Editing a nanobody against a Streptomyces acyl carrier protein

The target, an acyl carrier protein from Streptomyces: MSTQQTKSTAEGTEAAHLDQVLAIVRAALGKPGLTPDDEVMDYGGTSLSVVLILSKLKNELGLGVDLRALDGSVTARSLVRASR

The starting nanobody (both chains are numbered sequentially): QVQLVESGGGLVQAGGSLRLSCAASGNISSFNIVGWYRQTPGSQRELVATILRRGGNYAGNTNYVDSVKGRFTISGDNAKNTVYLQMSSLKPEDTAVYYCNLFTQRPDSIGAYNYWGQGTQVTVSS

Computed backbone of the complex, before any changes:
């Protein structure tokens, strides 16, 4: 078994969802140039934007997000890392 | 168990003011969103305002429906776990039952849940 396969299990899950999550975040904010590390609240996000994004992650991707993990940042990447 | 208690509704003349309170108790995540919604008979609940709590602090990240902008202010008190809706320049069309909503982490699962208060009546007479 290659070291890269073992090392990338968590990163592989992140990569598998990141494009999909980023697309949802971009659409919710109307920001097609948003990067995976841009803070939602700095790019036009509101408290309502967060509720809508989380609902779409659940309904469209089947991802539940652990809200306790979002205190530090709300980005496409942090949403993926907090999801299961 | 999460519980929400609304208070502060009542009868007021047009142009007047009221402050609604939503006191939350129970196992509530440090990241959560509180919203005020309102409903008239025969209609769906409509959003009025939301506020984000992050890291246990109300950060001022808010949202308002256009019809209340400049008249209503949502705010929070960290120490009391209480969110307020200050309503000013009230109009008869603001008459509704006002509901508090808490969007917070369920303690035994991944993902959030919406908890609702029982509502408080606001009546604005002309």
């Amino acid at each position: 078994m290659s070291t890269q396969q073992t090392k990338s299990t968590a990163e592989g899950t992140e990569a598998a969802h990141l494009d999909q999550v980023l697309a949802i975040v971009r659409a919710a904010l109307g920001k097609p140039g948003l990067t995976p590390d841009d803070e939602v609240m700095d790019y036009g996000g509101t408290s309502l934007s967060v509720v809508l994004i989380l609902s779409k992650l659940k309904n469209e991707l089947g991802l539940g997000v652990d809200l306790r993990a979002l205190d530090g940042s709300v980005t496409a990447r942090s949403l993926v890392r907090a999801s299961r | 168990q999460v519980q929400l208690v609304e208070s502060g509704g009542g009868l007021v003349q047009a142009g007047g003011s009221l402050r609604l309170s939503c006191a939350a108790s129970g196992n509530i995540s440090s990241f959560n969103i509180v919203g005020w919604y309102r409903q008239t008979p025969g209609s769906q609940r409509e959003l009025v305002a939301t506020i984000l709590r992050r890291g246990g602090n109300y950060a001022g990240n808010t949202n308002y429906v256009d019809s209340v902008k400049g008249r209503f202010t949502i705010s929070g008190d960290n120490a009391k776990n209480t969110v307020y809706l200050q309503m000013s320049s009230l109009k008869p069309e603001d008459t509704a039952v006002y509901y508090c909503n808490l969007f917070t982490q369920r303690p035994d699962s991944i993902g959030a849940y919406n908890y609702w208060g029982q509502g408080t009546q606001v009546t604005v007479s002309s």

All structures and binding effects described here are computed predictions, not measurements.

Step 1. The reference, meaning the best design so far, is initially the starting nanobody. Its CDR1 residue Ile33 rests against the target's helical Ser47, Val50 and Val51. What does Ile33Val do?

Prediction: The variant ranks higher and becomes the reference. Val33 retains only Val51, and binder Gln105 leaves target Arg68. Fewer contacts do not explain a gain, though the shorter branched side chain may fit more comfortably.

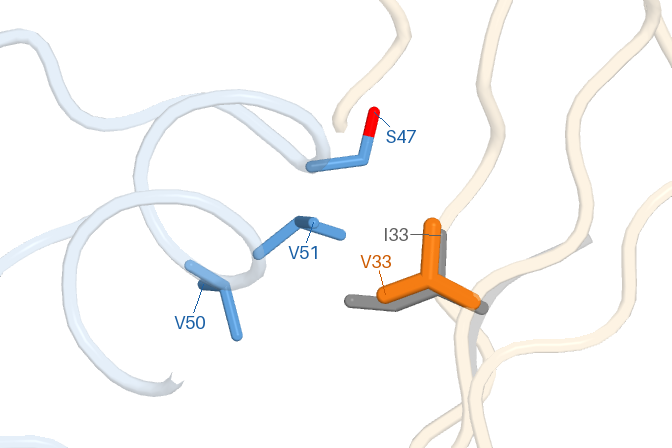
Ile33Val beside target Ser47, Val50 and Val51, with the old side chain gray, the new one orange and target residues blue. The close-ups each come from a single predicted structure, whose polar contacts are dashed; the description keeps to bonds found in a majority of the models.

Step 2. In CDR3, Phe103 lies against the target's helical Val51 and Leu54. How does Phe103Leu compare?

Prediction: It is superior by the score and is carried forward. Leu103 touches Val51 alone. Binder Gln105 regains target Arg68, while binder Gly111 loses its backbone hydrogen bond with target Val65. A smaller hydrophobic group may sit more easily on this helix.

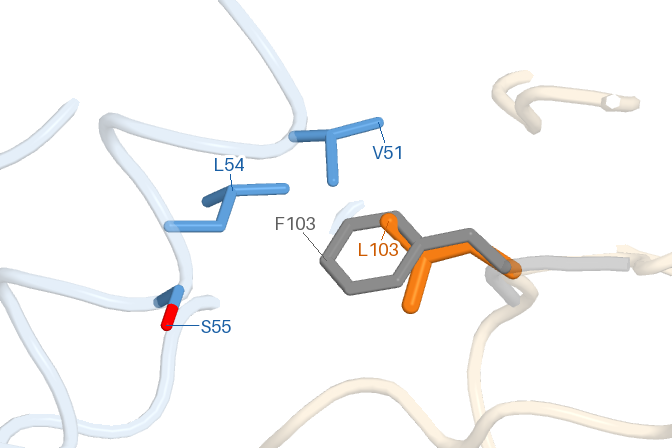
Phe103Leu with target Val51, Leu54 and Ser55.

Step 3. Ser30 in CDR1 hydrogen-bonds to Asp71 in a target loop. What follows from Ser30His?

Prediction: The design ranks far lower, so the reference stands. His30 only grazes Asp71. Its bulky ring probably cannot place a hydrogen-bond donor where the small hydroxyl sits.

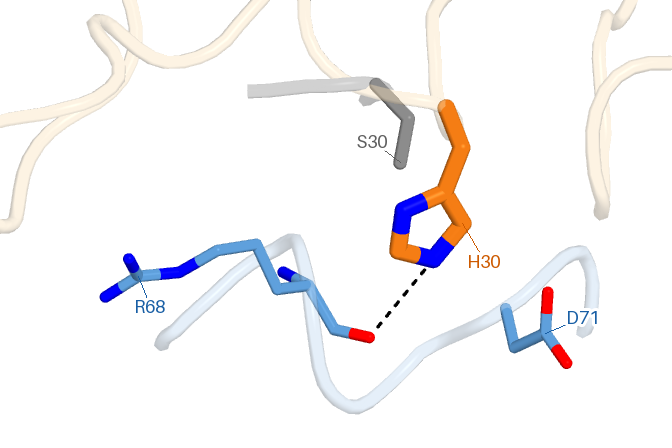
Ser30His with target Arg68 and Asp71.

Step 4. Arg54 in CDR2 forms a salt bridge with target Glu39, hydrogen-bonds to the backbone of Asp71 and Gly72, and leans on Asp71 and Ser73. How does Arg54Leu fare?

Prediction: It is far inferior by the score and is dropped. No reliable binding pose emerges. Leucine has neither a charge nor side-chain donors, which likely leaves these acidic loops without a partner.

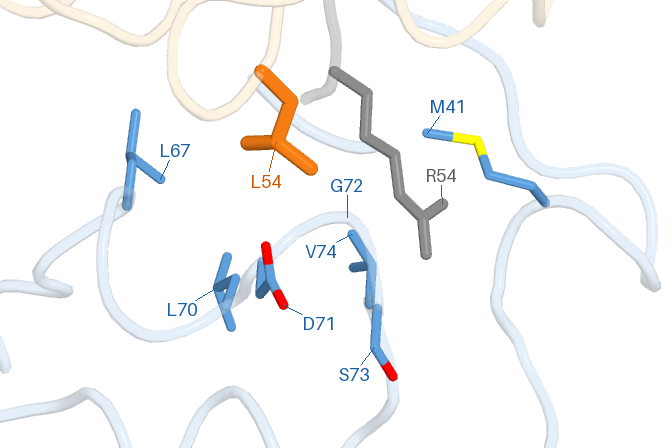
Arg54Leu with target Met41, Leu67, Leu70, Asp71, Gly72, Ser73 and Val74.

Step 5. Ser29 in CDR1 only brushes the target's helical Leu67 and Arg68. What is the effect of Ser29Val?

Prediction: This design ranks higher and takes over as the reference. Val29 packs against Arg68, plausibly giving the arginine's carbon chain a nonpolar partner. CDR3 also adjusts: Gln105 gains a hydrogen bond to target Asp66 and Gly111 recovers its bond with Val65, while Gln105 releases Arg68 and Ala112 releases Leu67.

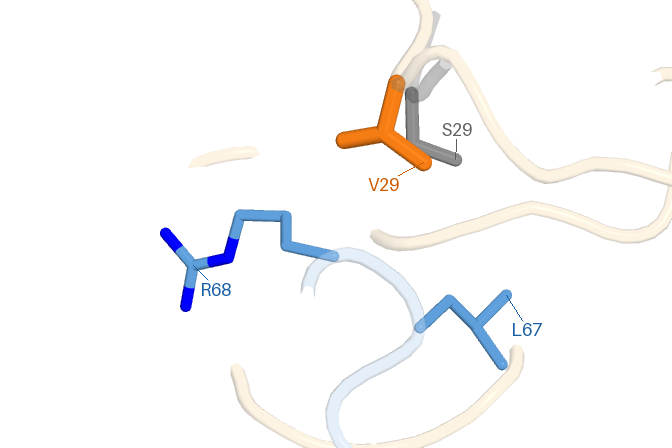
Ser29Val with target Leu67 and Arg68.

Step 6. Leu103 in CDR3 contacts target Val51. Where does Leu103Trp place the design?

Prediction: It ranks far lower and is set aside. Trp103 leaves Val51 for target Leu54, Ser55 and Lys58. Binder Thr50 gains contacts with target Ser47 and Leu48, Ile110 loses target Asp66, and the backbone bond with target Val65 passes from Gly111 to Ala112. The large indole seems to displace CDR3, consistent with leucine outranking phenylalanine here.

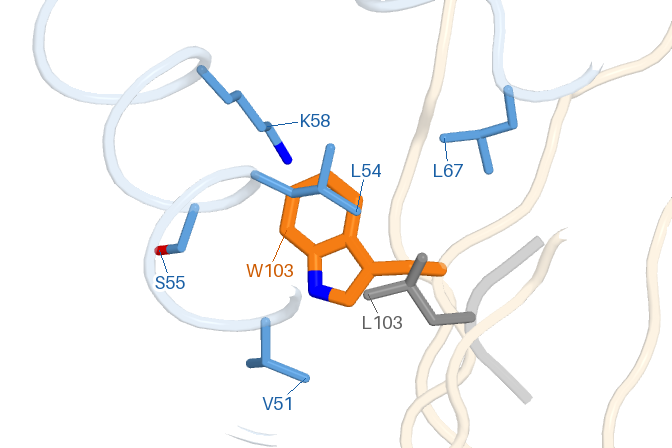
Leu103Trp with target Val51, Leu54, Ser55, Lys58 and Leu67.

Step 7. The backbone of Gly55 in CDR2 hydrogen-bonds to target Asp71. What happens with Gly55Leu?

Prediction: By the score it is far inferior, and glycine stays. Leu55 finds no lasting contact, neighboring Arg54 lets go of Asp71, and framework Asn63 loses its backbone bond to target Ser47. The loop may need a conformation that glycine adopts most readily.

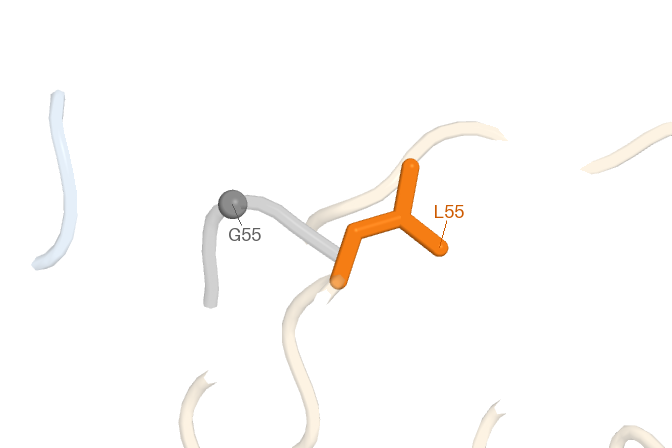
Gly55Leu, with the old binder overlaid on the new pose and no target residue near enough to draw.

Step 8. Phe31 in CDR1 nestles among target Val50, Leu67, Leu70, Asp71 and Val74. How does Phe31Leu rank?

Prediction: It ranks far lower and is not kept. Leu31 reaches only Leu70, while binder Arg54 loses Asp71 and Asn63 loses its bond to target Ser47. Leucine apparently cannot fill this largely hydrophobic pocket as the phenyl ring does.

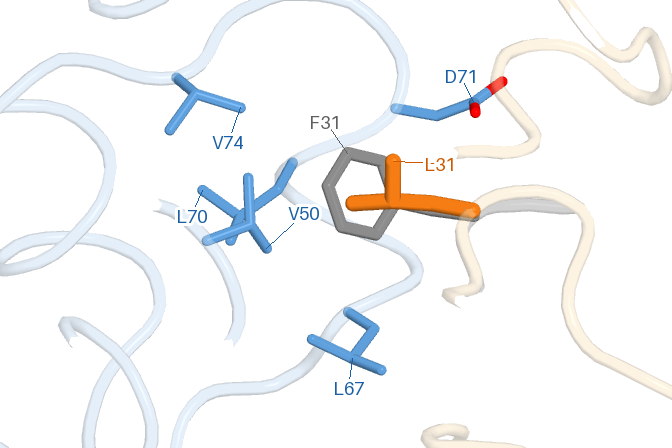
Phe31Leu with target Val50, Leu67, Leu70, Asp71 and Val74.

Step 9. Gly111 in CDR3 shares a backbone-to-backbone hydrogen bond with Val65 in a target loop. What does Gly111Asp bring?

Prediction: The variant is inferior by the score, leaving the reference in place. Asp111 merely skims Gly64 and Val65, and the bond is gone. An added charged side chain may keep the two backbones apart.

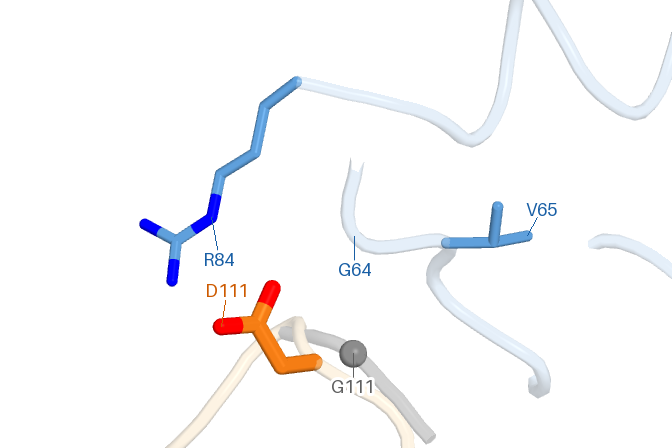
Gly111Asp with target Gly64, Val65 and Arg84.

Step 10. Thr104 in CDR3 has only glancing contact with target Leu67. What comes of Thr104Tyr?

Prediction: The design ranks far lower and is discarded. It cannot be placed on the target with confidence. Threonine's slight contact does not explain this, but a large ring might disturb the shape of CDR3.

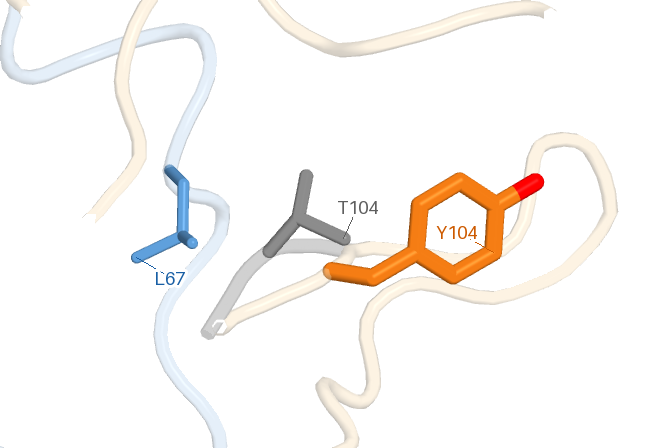
Thr104Tyr near target Leu67, with the variant overlaid on the earlier design's pose.

Step 11. In the current reference, CDR1's Val33 touches both target Val50 and Val51. How does Val33Ala do?

Prediction: It proves far inferior by the score, so valine remains. Ala33 holds no consistent contact, and binder Thr50, Asn61 and Asn63 all lose backbone hydrogen bonds to target Ser47. A lone methyl group is probably too short to brace the binder against this helix.

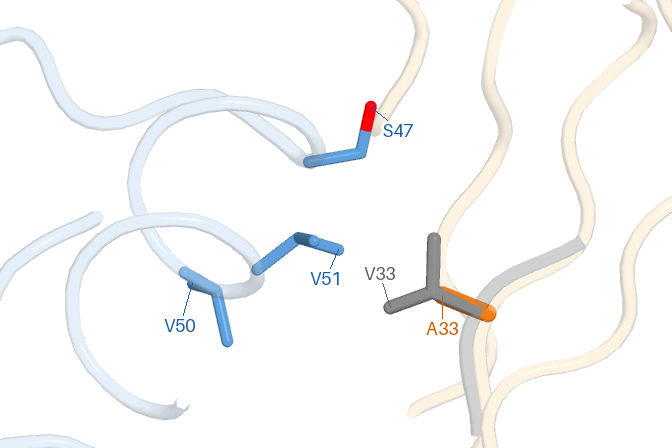
Val33Ala with target Ser47, Val50 and Val51.

Step 12. Starting again from Val33 against target Val50 and Val51, what does Val33Ile do now that the binder carries Val29 and Leu103?

Prediction: The variant ranks far lower and is dropped. Ile33 meets target Met41, Ser47 and Val50 but misses Val51. Taken with steps 1 and 11, this suggests a space closely matched to valine.

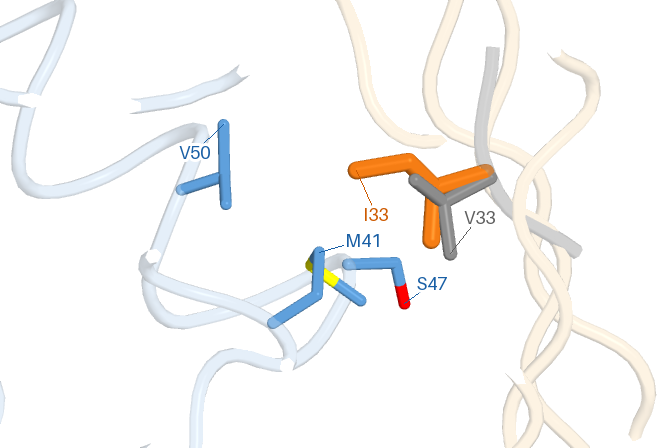
Val33Ile with target Met41, Ser47 and Val50, the old binder overlaid on the new pose.

Step 13. The binder's Ile51 in CDR2 makes only faint contact with target Ser47. What is the outcome of Ile51Met?

Prediction: It is far inferior by the score and is not adopted. Met51 has no stable target contact, and the pose moves. Binder Val33 gains target Ser47 and framework Tyr37 gains Ser47 and Leu48, but Ser30 loses its bond to Asp71 and Phe31 loses Val50 and Asp71. Isoleucine may act indirectly, by supporting the binder's loops.

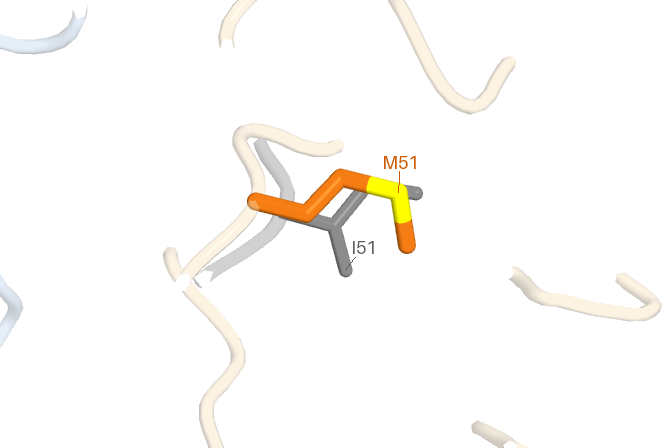
Ile51Met, with the old binder overlaid on the new pose and no target residue close enough to show.

Step 14. Arg54 in CDR2 pairs with target Glu39, bonds to the backbone of Asp71 and Gly72, and rests on Asp71. How does Arg54His compare?

Prediction: It ranks far lower, and arginine is retained. His54 still rests on Asp71 but makes neither the salt bridge nor the hydrogen bonds, and binder Phe31 loses Asp71. Histidine, shorter and mostly neutral, presumably cannot span the two loops.

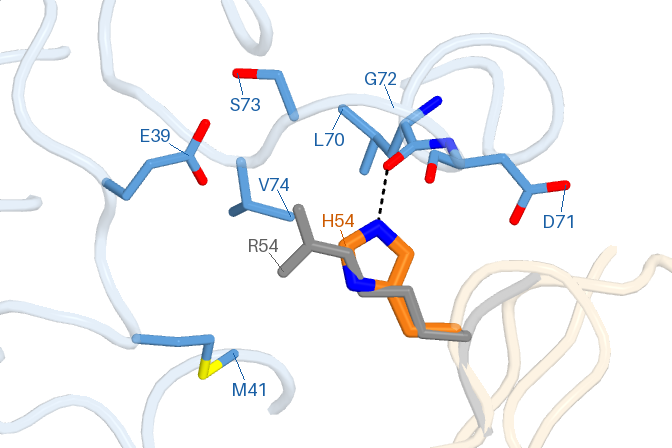
Arg54His with target Glu39, Met41, Leu70, Asp71, Gly72, Ser73 and Val74.

Step 15. CDR1's Ser30 offers its hydroxyl to target Asp71. What does Ser30Thr do?

Prediction: The two designs rank about level, and the reference keeps serine. Thr30 makes the same hydrogen bond. Alongside the histidine result, this suggests that a small hydroxyl-bearing residue is what counts.

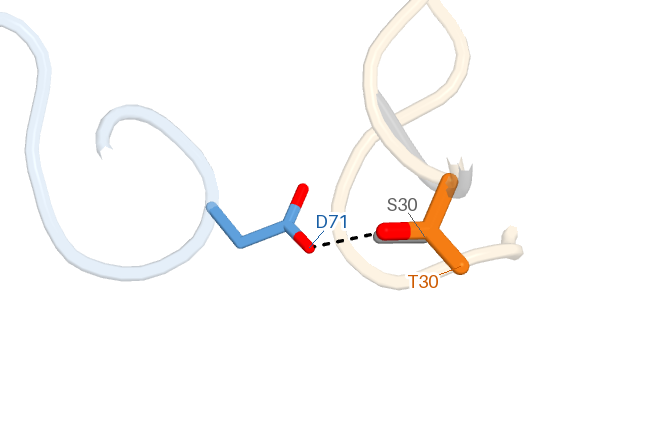
Ser30Thr with target Asp71.

Step 16. Phe31 in CDR1 is surrounded by target Val50, Leu67, Leu70, Asp71 and Val74. How does Phe31Tyr fare?

Prediction: The score puts it far lower, and phenylalanine stays. Tyr31 keeps only Val74. Binder Pro107 gains a backbone hydrogen bond to target Arg68, but Leu52 loses target Ser47 and Arg54 loses Asp71. The pocket likely has neither room nor a partner for the extra hydroxyl.

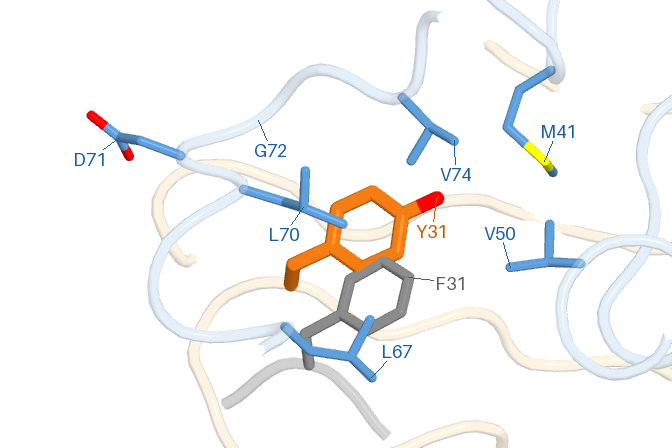
Phe31Tyr with target Met41, Val50, Leu67, Leu70, Asp71, Gly72 and Val74.

Step 17. CDR2's Arg54 links target Glu39 with Asp71 and Gly72. What does Arg54Leu do in a binder that now includes Val29?

Prediction: As in step 4, it is far inferior by the score and is discarded. Again there is no trustworthy pose, suggesting that Val29 cannot compensate for the missing polar contacts.

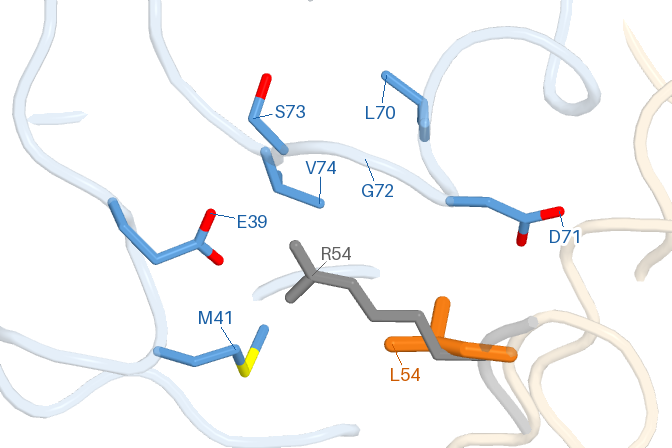
Arg54Leu overlaid on the earlier design's pose, with target Glu39, Met41, Leu70, Asp71, Gly72, Ser73 and Val74.

Step 18. Gln105 in CDR3 hydrogen-bonds to target Asp66 and the backbone of Leu67, and lies against both. What follows from Gln105Lys?

Prediction: The design ranks far lower and is not kept. Its pose is too uncertain to read contacts from. Although lysine could pair with Asp66, it lacks the amide's ability to both donate and accept hydrogen bonds, and nearby target Arg68 might repel it.

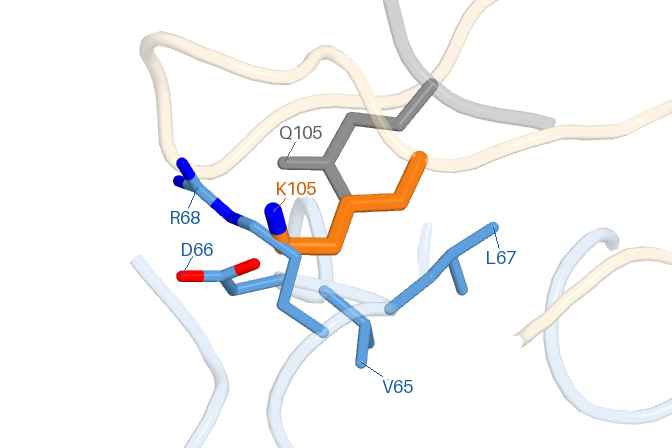
Gln105Lys overlaid on the earlier design's pose, with target Val65, Asp66, Leu67 and Arg68.

Step 19. With CDR2's Arg54 engaging target Glu39, Asp71 and Gly72, where does Arg54Val rank?

Prediction: It ranks far lower, leaving the reference unchanged. No dependable pose is found. Like leucine and histidine, valine lacks arginine's combination of reach, charge and multiple donors, the likely cause in each case.

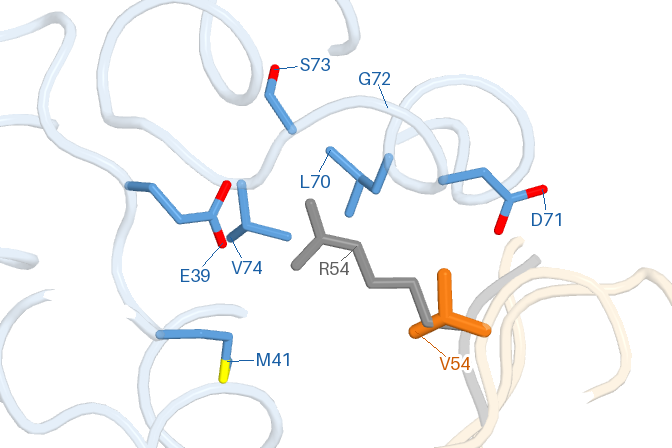
Arg54Val overlaid on the earlier design's pose, with target Glu39, Met41, Leu70, Asp71, Gly72, Ser73 and Val74.

The best design overall is the reference from step 5, Ser29Val/Ile33Val/Phe103Leu. It ranks far higher than the start, and its interface is predicted with confidence.

Its sequence: QVQLVESGGGLVQAGGSLRLSCAASGNIVSFNVVGWYRQTPGSQRELVATILRRGGNYAGNTNYVDSVKGRFTISGDNAKNTVYLQMSSLKPEDTAVYYCNLLTQRPDSIGAYNYWGQGTQVTVSS

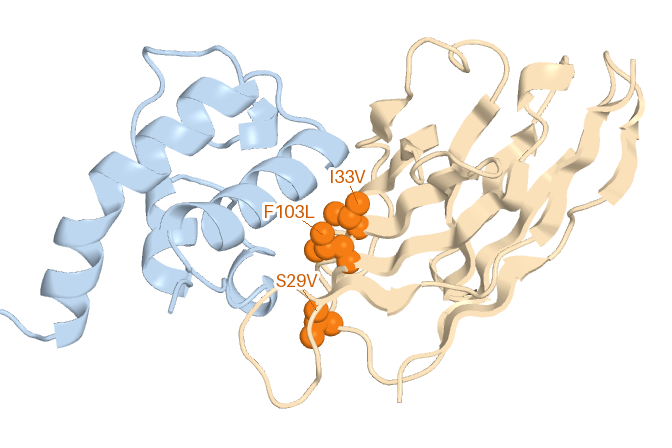
The final complex, with the target pale blue, the binder pale orange and side chains that differ from the start as orange spheres.

Against this target, the predictions favor nonpolar side chains of closely matched size. Binder Phe31 fills the pocket lined by target Val50, Leu67, Leu70 and Val74. Binder Val33 and Leu103 suit the helix bearing target Val51, and Val29 covers target Arg68.

They also favor a precise polar network. Binder Arg54 bridges target Glu39 and the Asp71–Gly72 backbone, while serine or threonine at binder position 30 and the Gly55 backbone engage Asp71. In CDR3, Gln105 bonds to target Asp66 and Leu67, and Gly111 pairs with Val65. Binder Leu47, Thr50, Leu52, Asn61 and Asn63 together cover target Met41, Ser47 and Leu48, and Ile110 lies on the Gly64–Asp66 loop and Arg84, though no edit tests these positions.

The predictions argue against replacing the binder's Phe31, Arg54, Gln105 or either contacting glycine, against going larger or smaller than valine at 33, and against bulky rings at 30, 103 or 104. They also favor leaving binder Ile51 alone, since even a residue that hardly meets the target can influence the modelled pose.